Side-chain swaps in a nanobody designed against a Methanoregula response regulator

The target was a response regulator from Methanoregula sp., or possibly one domain of it.

Target sequence: MTEKTVLIVEDEGLIALHLTETLENRRFRIIGTVHSGEMALQTLEKSQKPDLIIMDIGLTGSLDGIETARKIRQQYTIPIIFLTAYSDKNRMEKAKELSAVEYLIKPVTEEDLLTAIRNALDMPKP

Starting nanobody, numbered sequentially along the chain: QVQLQESGGGLVQAGGSLRLSCAASGNTSRIEAMGWYRQAPGKEREFVAAITRSGRTKYADSVKGRFTISRDNAKNTVYLQMNSLKPEDTAVYYCASPWLDYWGQGTQVTVSS

A model of the two together, with the target as the first chain:
């Protein structure tokens, strides 16, 4: 079985650590955890291409999650799952114009997260 | 539900130490990571430290080398050992598991010069 790889883009350290622990326990490999859209773009350019990107829609810095995803779509078709808070409704509307993008509203159960990941990767259910 | 209860805050002189505790009760089986945030008056709440069930840790740059987070899984308790305290560490410290949106009530830490 081929282990699927994930890039996490999240500036909240405890959330990034939770995601890493949860997914590695389920046989996903985390190729990196980056804190900004700029670092995500650098990782994609300089390093391995992940099978999936999980990204906070409300990233701080010069690029928010939507702009980061737009730039990714200029060169890649890697599936993106946005994690969003309810208060990010405006960003969610903008995300709908991007292809191969899903979003989940936090807090999300482990099972719902895994279901979204498996669907994004077109994986069979266990 | 999960309840998080902090303890161990107080007043301490600069250079001193405190140990914070966070006891988790209720249905704690889903908590993979817990940690500490702090909020000083007039500032945004900031991340301090986190630990996973397996013992993996992360620290804010401002506290690395001075603070140590640890976990007793049998007691569902997370500890924050704070050494070499500075006036800038003065804040309300919150225990949290933000992925599940669980937060404690906070404990005051005051570091006098």
């Amino acid at each position: 079985m081929t282990e699927k790889t994930v890039l996490i883009v999240e500036d909240e350290g405890l959330i990034a650590l939770h995601l890493t622990e949860t997914l590695e326990n389920r046989r996903f490999r985390i190729i990196g955890t980056v804190h900004s859209g700029e670092m995500a773009l650098q990782t994609l350019e300089k390093s391995q291409k992940p099978d999936l990107i999980i990204m906070d829609i409300g990233l701080t810095g010069s690029l928010d999650g939507i702009e980061t995803a737009r730039k990714i779509r200029q060169q890649y078709t890697i599936p993106i799952i946005f994690l969003t808070a309810y208060s990010d409704k405006n960003r969610m509307e903008k995300a709908k114009e991007l292809s191969a993008v899903e979003y989940l509203i936090k807090p999300v159960t482990e099972e719902d997260l895994l279901t979204a990941i498996r669907n994004a990767l077109d994986m069979p259910k266990p | 539900q999960v309840q998080l209860q902090e303890s161990g805050g107080g007043l301490v002189q600069a250079g001193g130490s405190l140990r914070l505790s966070c006891a988790a009760s209720g249905n704690t089986s889903r908590i993979e990571a817990m940690g500490w945030y702090r909020q000083a008056p007039g500032k945004e709440r900031e991340f301090v430290a986190a630990i996973t069930r397996s013992g993996r840790t992360k620290y804010a740059d401002s506290v690395k080398g001075r603070f140590t987070i640890s976990r007793d899984n049998a007691k569902n308790t997370v500890y924050l050992q704070m050494n070499s305290l500075k006036p800038e560490d003065t804040a309300v410290y919150y225990c949290a598991s933000p992925w599940l949106d669980y937060w404690g009530q906070g404990t005051q830490v005051t570091v006098s010069s």

All structures and outcomes described here were computed, and none was measured by experiment.

Mutant 1. T52V/R56W changed CDR2 of the nanobody, where Thr52 lay against target Leu17 and Glu21, and Arg56 touched Leu17 and formed salt bridges with target Glu21 and Glu24. Applied to the starting design, which served as the first parent sequence, the pair was predicted to disfavor binding and was dropped. No reliable bound structure emerged. Removing a hydroxyl and a positive charge beside the glutamates probably left them short of polar partners, although the two effects could not be separated.

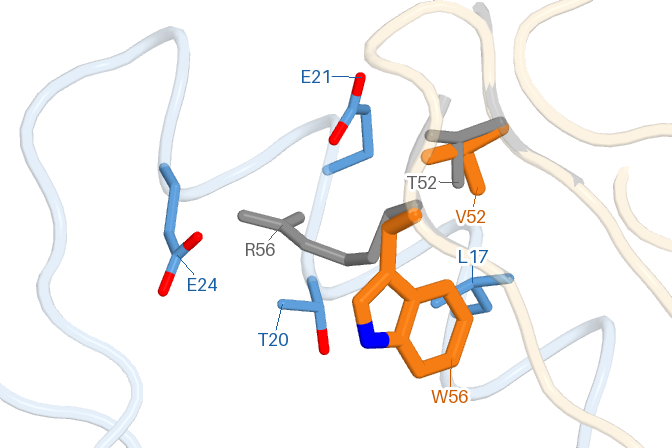
T52V/R56W is overlaid on the parent's pose near target Leu17, Glu21 and Glu24, with old side chains gray, new ones orange and target residues blue. These views use one predicted model apiece and draw its polar contacts as dashes; the description keeps to bonds found in a majority of the models.

Mutant 2. K58L replaced a CDR2 lysine that rested on target Gly13. The mutant was predicted to bind more strongly than the parent sequence, and took its place. Leu58 kept the contact with Gly13 and also reached target Leu17. A branched hydrocarbon plausibly suited this nonpolar patch of helix better than a flexible, charged chain.

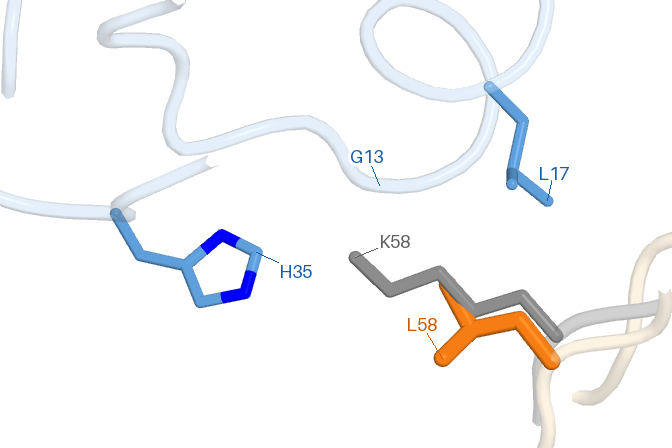
K58L is shown beside target Gly13, Leu17 and His35.

Mutant 3. R56K/W99Y altered the arginine that paired with target Glu21 and Glu24, along with Trp99 of CDR3, which lay among target Ile15, His18, Leu19, Leu83, Lys106 and Val108 and hydrogen-bonded to His18. Predicted affinity rose, and both swaps were carried forward. Lys56 preserved the salt bridges but left target Leu17. Tyr99 covered Ile15, His18 and Leu19 and hydrogen-bonded to the backbone of Val108. The smaller ring may have fitted the site more comfortably, but this mutant alone could not apportion the gain.

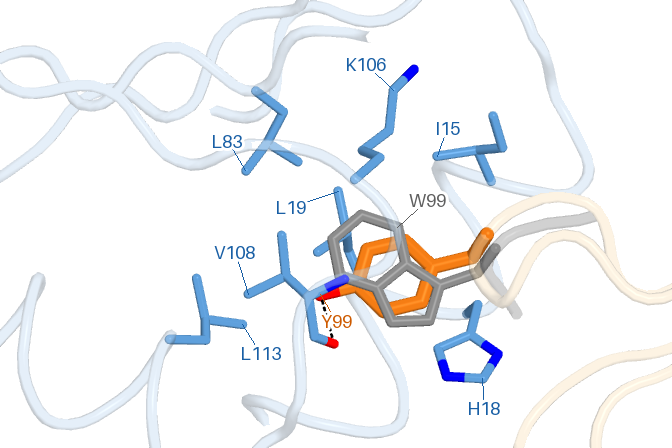
W99Y is shown among target Ile15, His18, Leu19, Leu83 and Val108.

Mutant 4. G35Q added a side chain in CDR1, where Gly35 only grazed target Leu14. Introduced into the parent sequence, it was predicted to disfavor binding strongly and was discarded. The complex could not be modelled with confidence. A likely explanation was that glycine left room for Leu14, and glutamine intruded on that space.

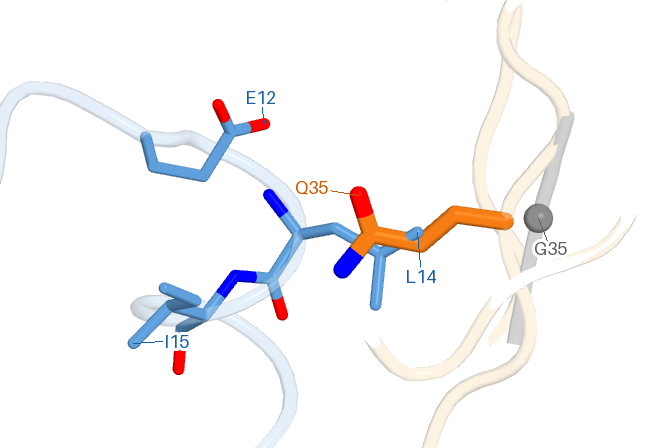
G35Q is overlaid on the parent's pose near target Glu12, Leu14 and Ile15.

Mutant 5. Y99W restored the nanobody's tryptophan while retaining Lys56, removing the tyrosine that touched target Ile15, His18 and Leu19 and bonded to the Val108 backbone. This mutant was computed to bind less strongly than the parent sequence, so Tyr99 stayed. Tryptophan spread farther, onto target Leu83 and Val108, but lacked the hydrogen bond. The comparison isolated a preference for tyrosine and suggested that fit or polar pairing mattered more than breadth of contact.

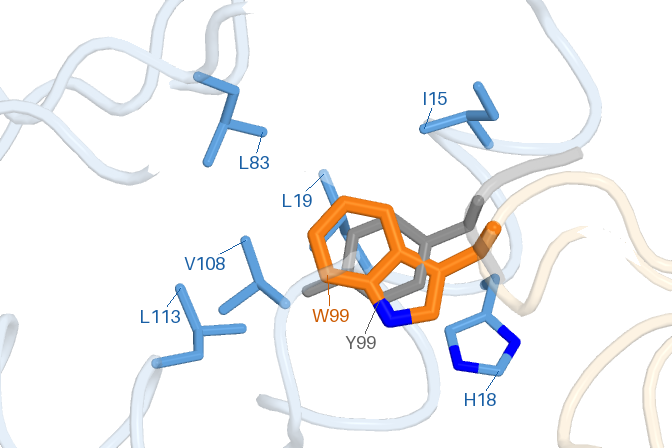
Y99W is shown with target Ile15, His18, Leu19, Leu83 and Val108.

Mutant 6. A33L enlarged a CDR1 alanine that sat against target His18 and hydrogen-bonded to it through the backbone. Modelled affinity fell sharply, and alanine was retained. No dependable pose was found. With the main chain so close to the histidine, there was probably too little room for leucine.

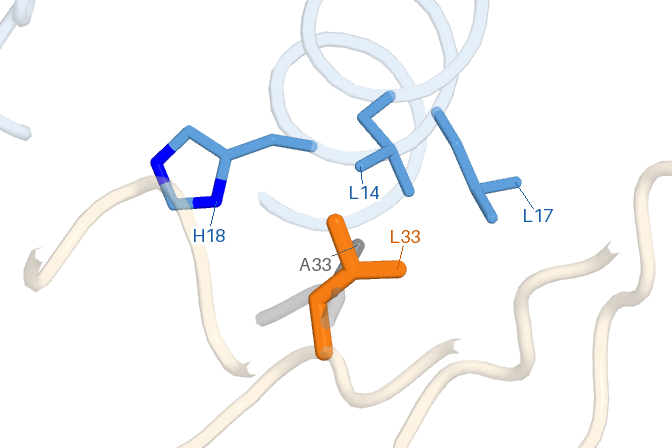
A33L is shown near target Leu14, Leu17 and His18.

Mutant 7. E32L/P98I changed two loops. Glu32 of CDR1 touched target His18 and Glu21, made a backbone hydrogen bond to His18, and lay near the like charges of target Glu21 and Glu110. Pro98 of CDR3 rested on target Leu14 and Ile15. Together the swaps were predicted to disfavor binding greatly, and the parent sequence stood. The binding mode became uncertain. Any relief of charge repulsion may have been outweighed by the difficulty of seating branched side chains against the helix.

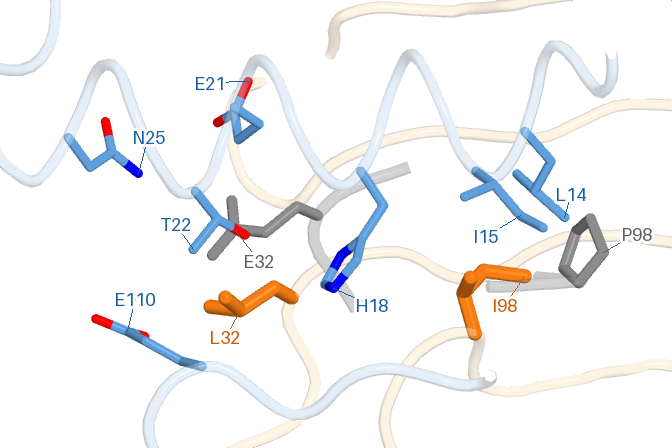
E32L/P98I is shown with target Leu14, Ile15, His18, Glu21 and Glu110.

Mutant 8. E32T/G35R/A50G replaced the same glutamate beside target His18, together with two nanobody residues facing target Leu14: Gly35, which brushed it, and Ala50 of CDR2, which lay against it. The mutant was expected to bind far less strongly than the parent sequence and was set aside. It yielded no trustworthy structure. Crowding by Arg35 would have been consistent with the G35Q result, though either accompanying swap could also have contributed.

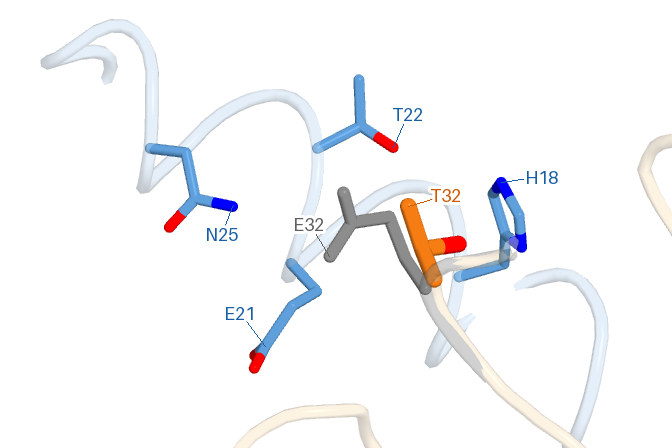
E32T is overlaid on the parent's pose near target His18, Glu21, Thr22 and Asn25.

Mutant 9. E32D/L58Y/L100I shortened the nanobody's acidic side chain near target His18 and Glu21, and replaced Leu58, which touched target Gly13, and Leu100 of CDR3, which touched His18. Computed affinity dropped steeply, and none of the swaps was kept. The new contacts could not be established. Aspartate would have preserved any repulsion while the other swaps altered size or branching, but the loss could not be traced to one position.

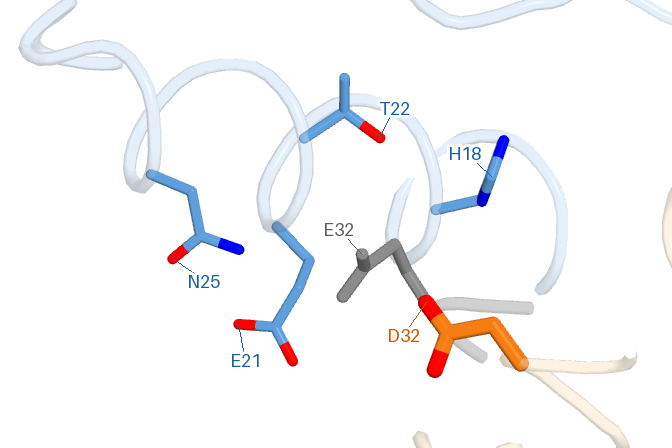
E32D is shown beside target His18, Glu21, Thr22 and Asn25.

Mutant 10. R30Y/M34F introduced aromatic rings into CDR1, where the backbone of Arg30 hydrogen-bonded to target His18 and Met34 scarcely reached target Leu14. In the parent sequence, the pair was predicted to disfavor binding and was not adopted. Tyr30 only skimmed His18, without the hydrogen bond, and Phe34 remained marginal to Leu14. The rings apparently offered little in return for the lost bond.

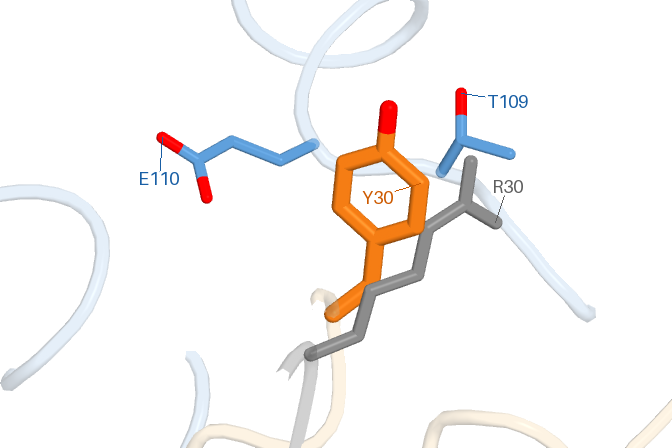
R30Y is shown with target Thr109 and Glu110.

Mutant 11. A96Y replaced a CDR3 alanine in glancing contact with target Leu14. The mutant was modelled as binding much more weakly than the parent sequence, which was retained. It could not be placed reliably on the target. As at nanobody position 35, slight contact may have marked a space that Leu14 needed and that could not also hold a large side chain.

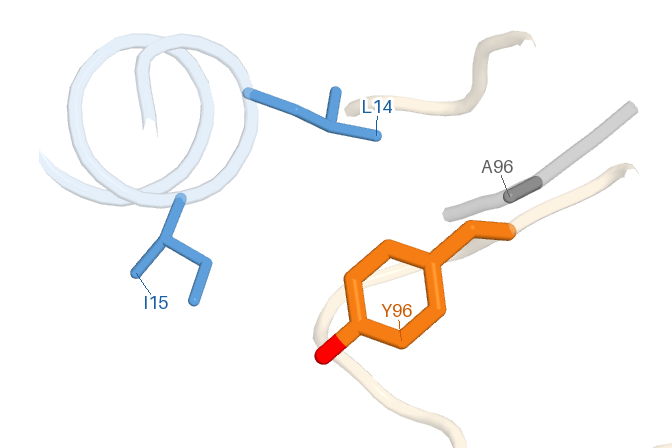
A96Y is shown near target Leu14 and Ile15.

Mutant 12. E32N/K56Y removed two nanobody charges, that of Glu32 near target Glu21 and Glu110, and that of Lys56, which formed salt bridges with target Glu21 and Glu24. Predicted affinity went down markedly, and the pair was rejected. No convincing complex was obtained. Loss of the salt bridges was a plausible cause, as in mutant 1, but neither mutant tested an aromatic residue at position 56 on its own.

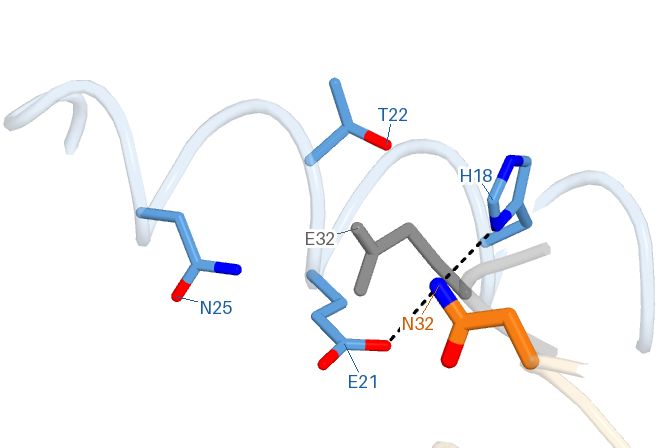
E32N is shown with target His18, Glu21, Thr22 and Asn25.

Mutant 13. A50R exchanged the CDR2 methyl group that touched target Leu14 for a long, charged side chain. Applied to the parent sequence, it was computed to disfavor binding heavily, and Ala50 remained. The bound arrangement was left unresolved. Arginine was probably both too large and too polar to be buried beside the leucine.

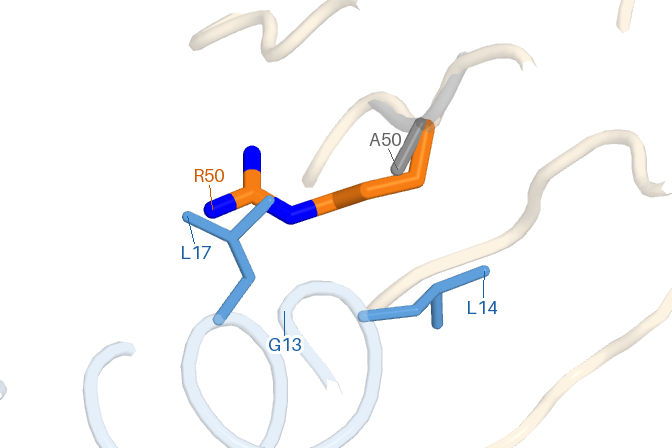
A50R is overlaid on the parent's pose near target Gly13, Leu14 and Leu17.

Mutant 14. R30S/E32G/P98S placed small residues in CDR1 and CDR3. Arg30 and Glu32 had made backbone hydrogen bonds to target His18, with Glu32 also close to target Glu21 and Glu110, while Pro98 had rested on target Leu14 and Ile15. The mutant was predicted to bind far more strongly and became the parent sequence. Ser30 made no persistent contact, Gly32 only grazed His18, and Ser98 lay against His18. Elsewhere, the backbone of nanobody Arg53 gained a hydrogen bond to target Glu21, Tyr99 reached target Pro107, and Leu100 met target Glu12. Framework Phe47 left Leu14, and Tyr99 lost its bond to the target Val108 backbone. Less bulk, less repulsion and freer loops may have let the nanobody settle differently, but no single swap could be credited.

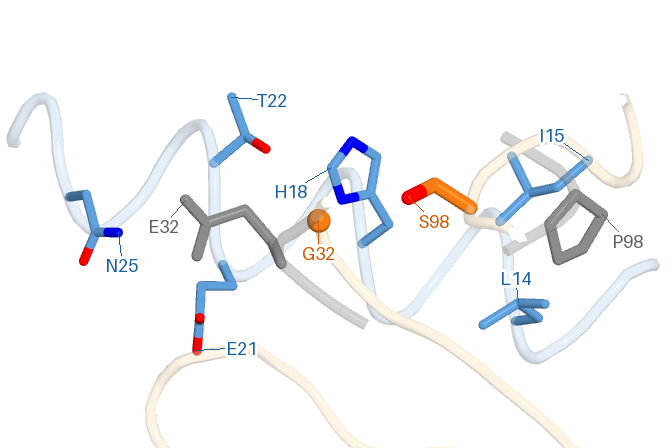
E32G/P98S is shown with target Leu14, Ile15, His18 and Glu21.

Mutant 15. Y99I removed the CDR3 ring now lodged among target Ile15, His18, Leu19, Lys106, Pro107 and Val108. Expected affinity fell by a wide margin, and tyrosine was kept. Ile99 made only faint contact with Pro107. Although nanobody Phe47 picked up target Gly13, backbone hydrogen bonds were lost from Ala33 to target His18 and from Arg53 and Ser54 to target Glu21. The ring therefore seemed to anchor the whole pose in a way that the shorter isoleucine could not.

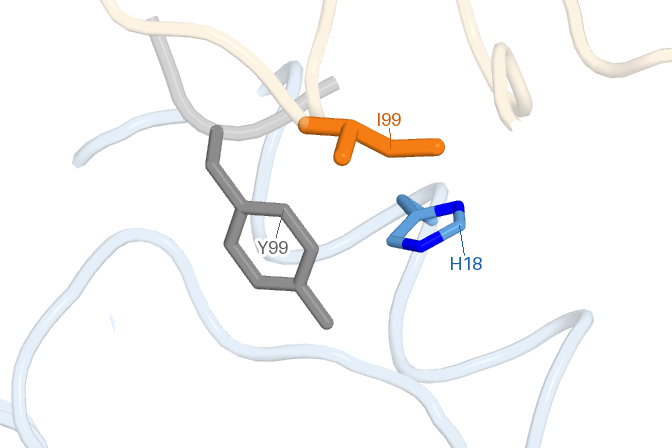
Y99I is shown near target His18, with the parent nanobody overlaid on the mutant's pose.

Mutant 16. G32K put a positive charge in CDR1, where glycine lightly touched target His18. Made in the parent sequence, the swap was predicted to disfavor binding and was not kept. Lys32 lay against target His18 and Glu21 and formed a salt bridge with target Glu110, but nanobody Ala33 lost its backbone hydrogen bond to His18. Complementary charge apparently did not repay the disturbance to the neighboring main chain.

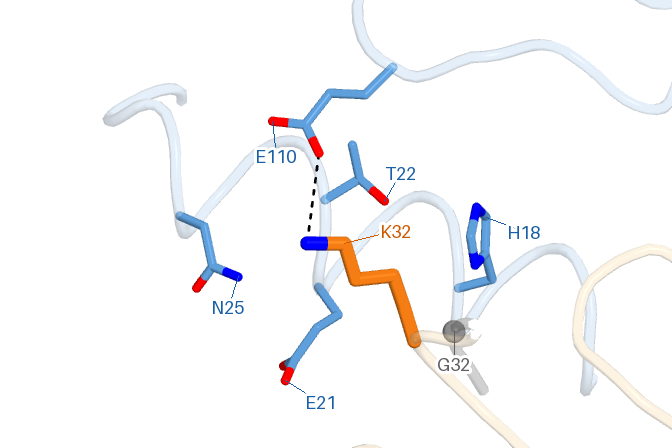
G32K is shown beside target His18, Glu21 and Glu110.

Mutant 17. G32Y/Y99W enlarged both the nanobody glycine at the edge of target His18 and the tyrosine seated between that helix and the target loop from Lys106 to Val108. The mutant was computed to bind less strongly than the parent sequence, which stayed unchanged. Tyr32 touched target His18, Glu21, Thr22 and Glu110, hydrogen-bonding to the last. Trp99 added target Leu83, and both it and nanobody Ser98 hydrogen-bonded to His18. However, the Ala33 backbone bond was again lost, as were the contacts of Ala50 with target Leu14 and of Asp101 with target Pro107. The added bulk may have shifted the nanobody, in keeping with the separate results for G32K and Y99W.

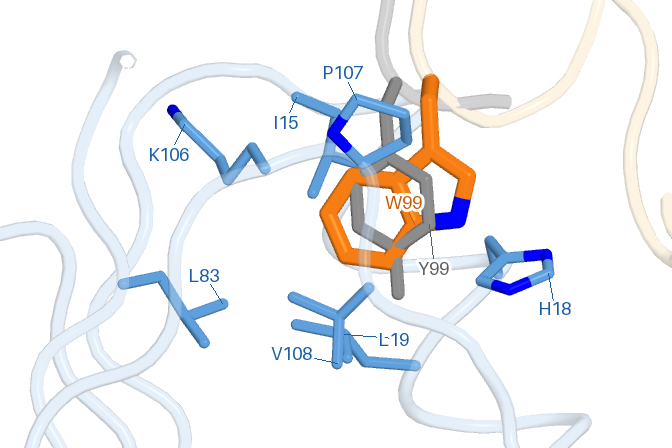
Y99W is shown among target Ile15, His18, Leu19, Leu83, Lys106, Pro107 and Val108.

The best design overall was mutant 14, which carried R30S/E32G/R56K/K58L/P98S/W99Y relative to the start. It was predicted to bind far better than the starting nanobody, and its interface was modelled with confidence.

Final sequence: QVQLQESGGGLVQAGGSLRLSCAASGNTSSIGAMGWYRQAPGKEREFVAAITRSGKTLYADSVKGRFTISRDNAKNTVYLQMNSLKPEDTAVYYCASSYLDYWGQGTQVTVSS

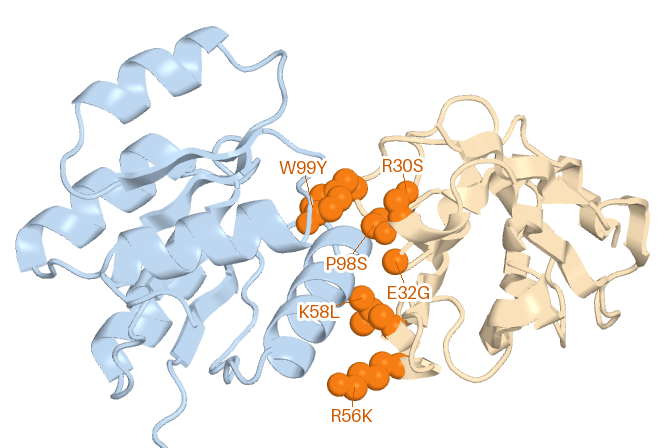
The whole final complex is shown with the target pale blue, the nanobody pale orange and the side chains that differ from the start as orange spheres.

For this target, the predictions favored an aromatic anchor at nanobody position 99, set between target Ile15, His18 and Leu19 and the loop from Lys106 to Val108. Tyrosine served better than tryptophan and far better than isoleucine. They also favored small residues around target His18, with Gly32, Ala33 and Ser98 appearing to permit a close approach and the Ala33 backbone hydrogen bond. Ser30, Gly32 and Ser98 earned their large gain as a group.

Around target Leu14, the predictions favored keeping nanobody Gly35, Ala50 and Ala96 small. Framework Tyr37, which was never varied, touched that leucine and hydrogen-bonded to target Glu12. The target's acidic edge was best met by a polar CDR2, in which Thr52, Ser54 and the Arg53 backbone hydrogen-bonded to Glu21 and Lys56 paired with Glu24. Beside target Gly13, leucine was preferred to lysine at nanobody position 58.

The predictions argued against large side chains at nanobody positions 33, 35, 50 and 96, against losing the ring at 99 and, less certainly, against trading the positive charge at 56 for an aromatic group. They also disfavored building out from Gly32, even when the added side chain found an attractive partner on the target.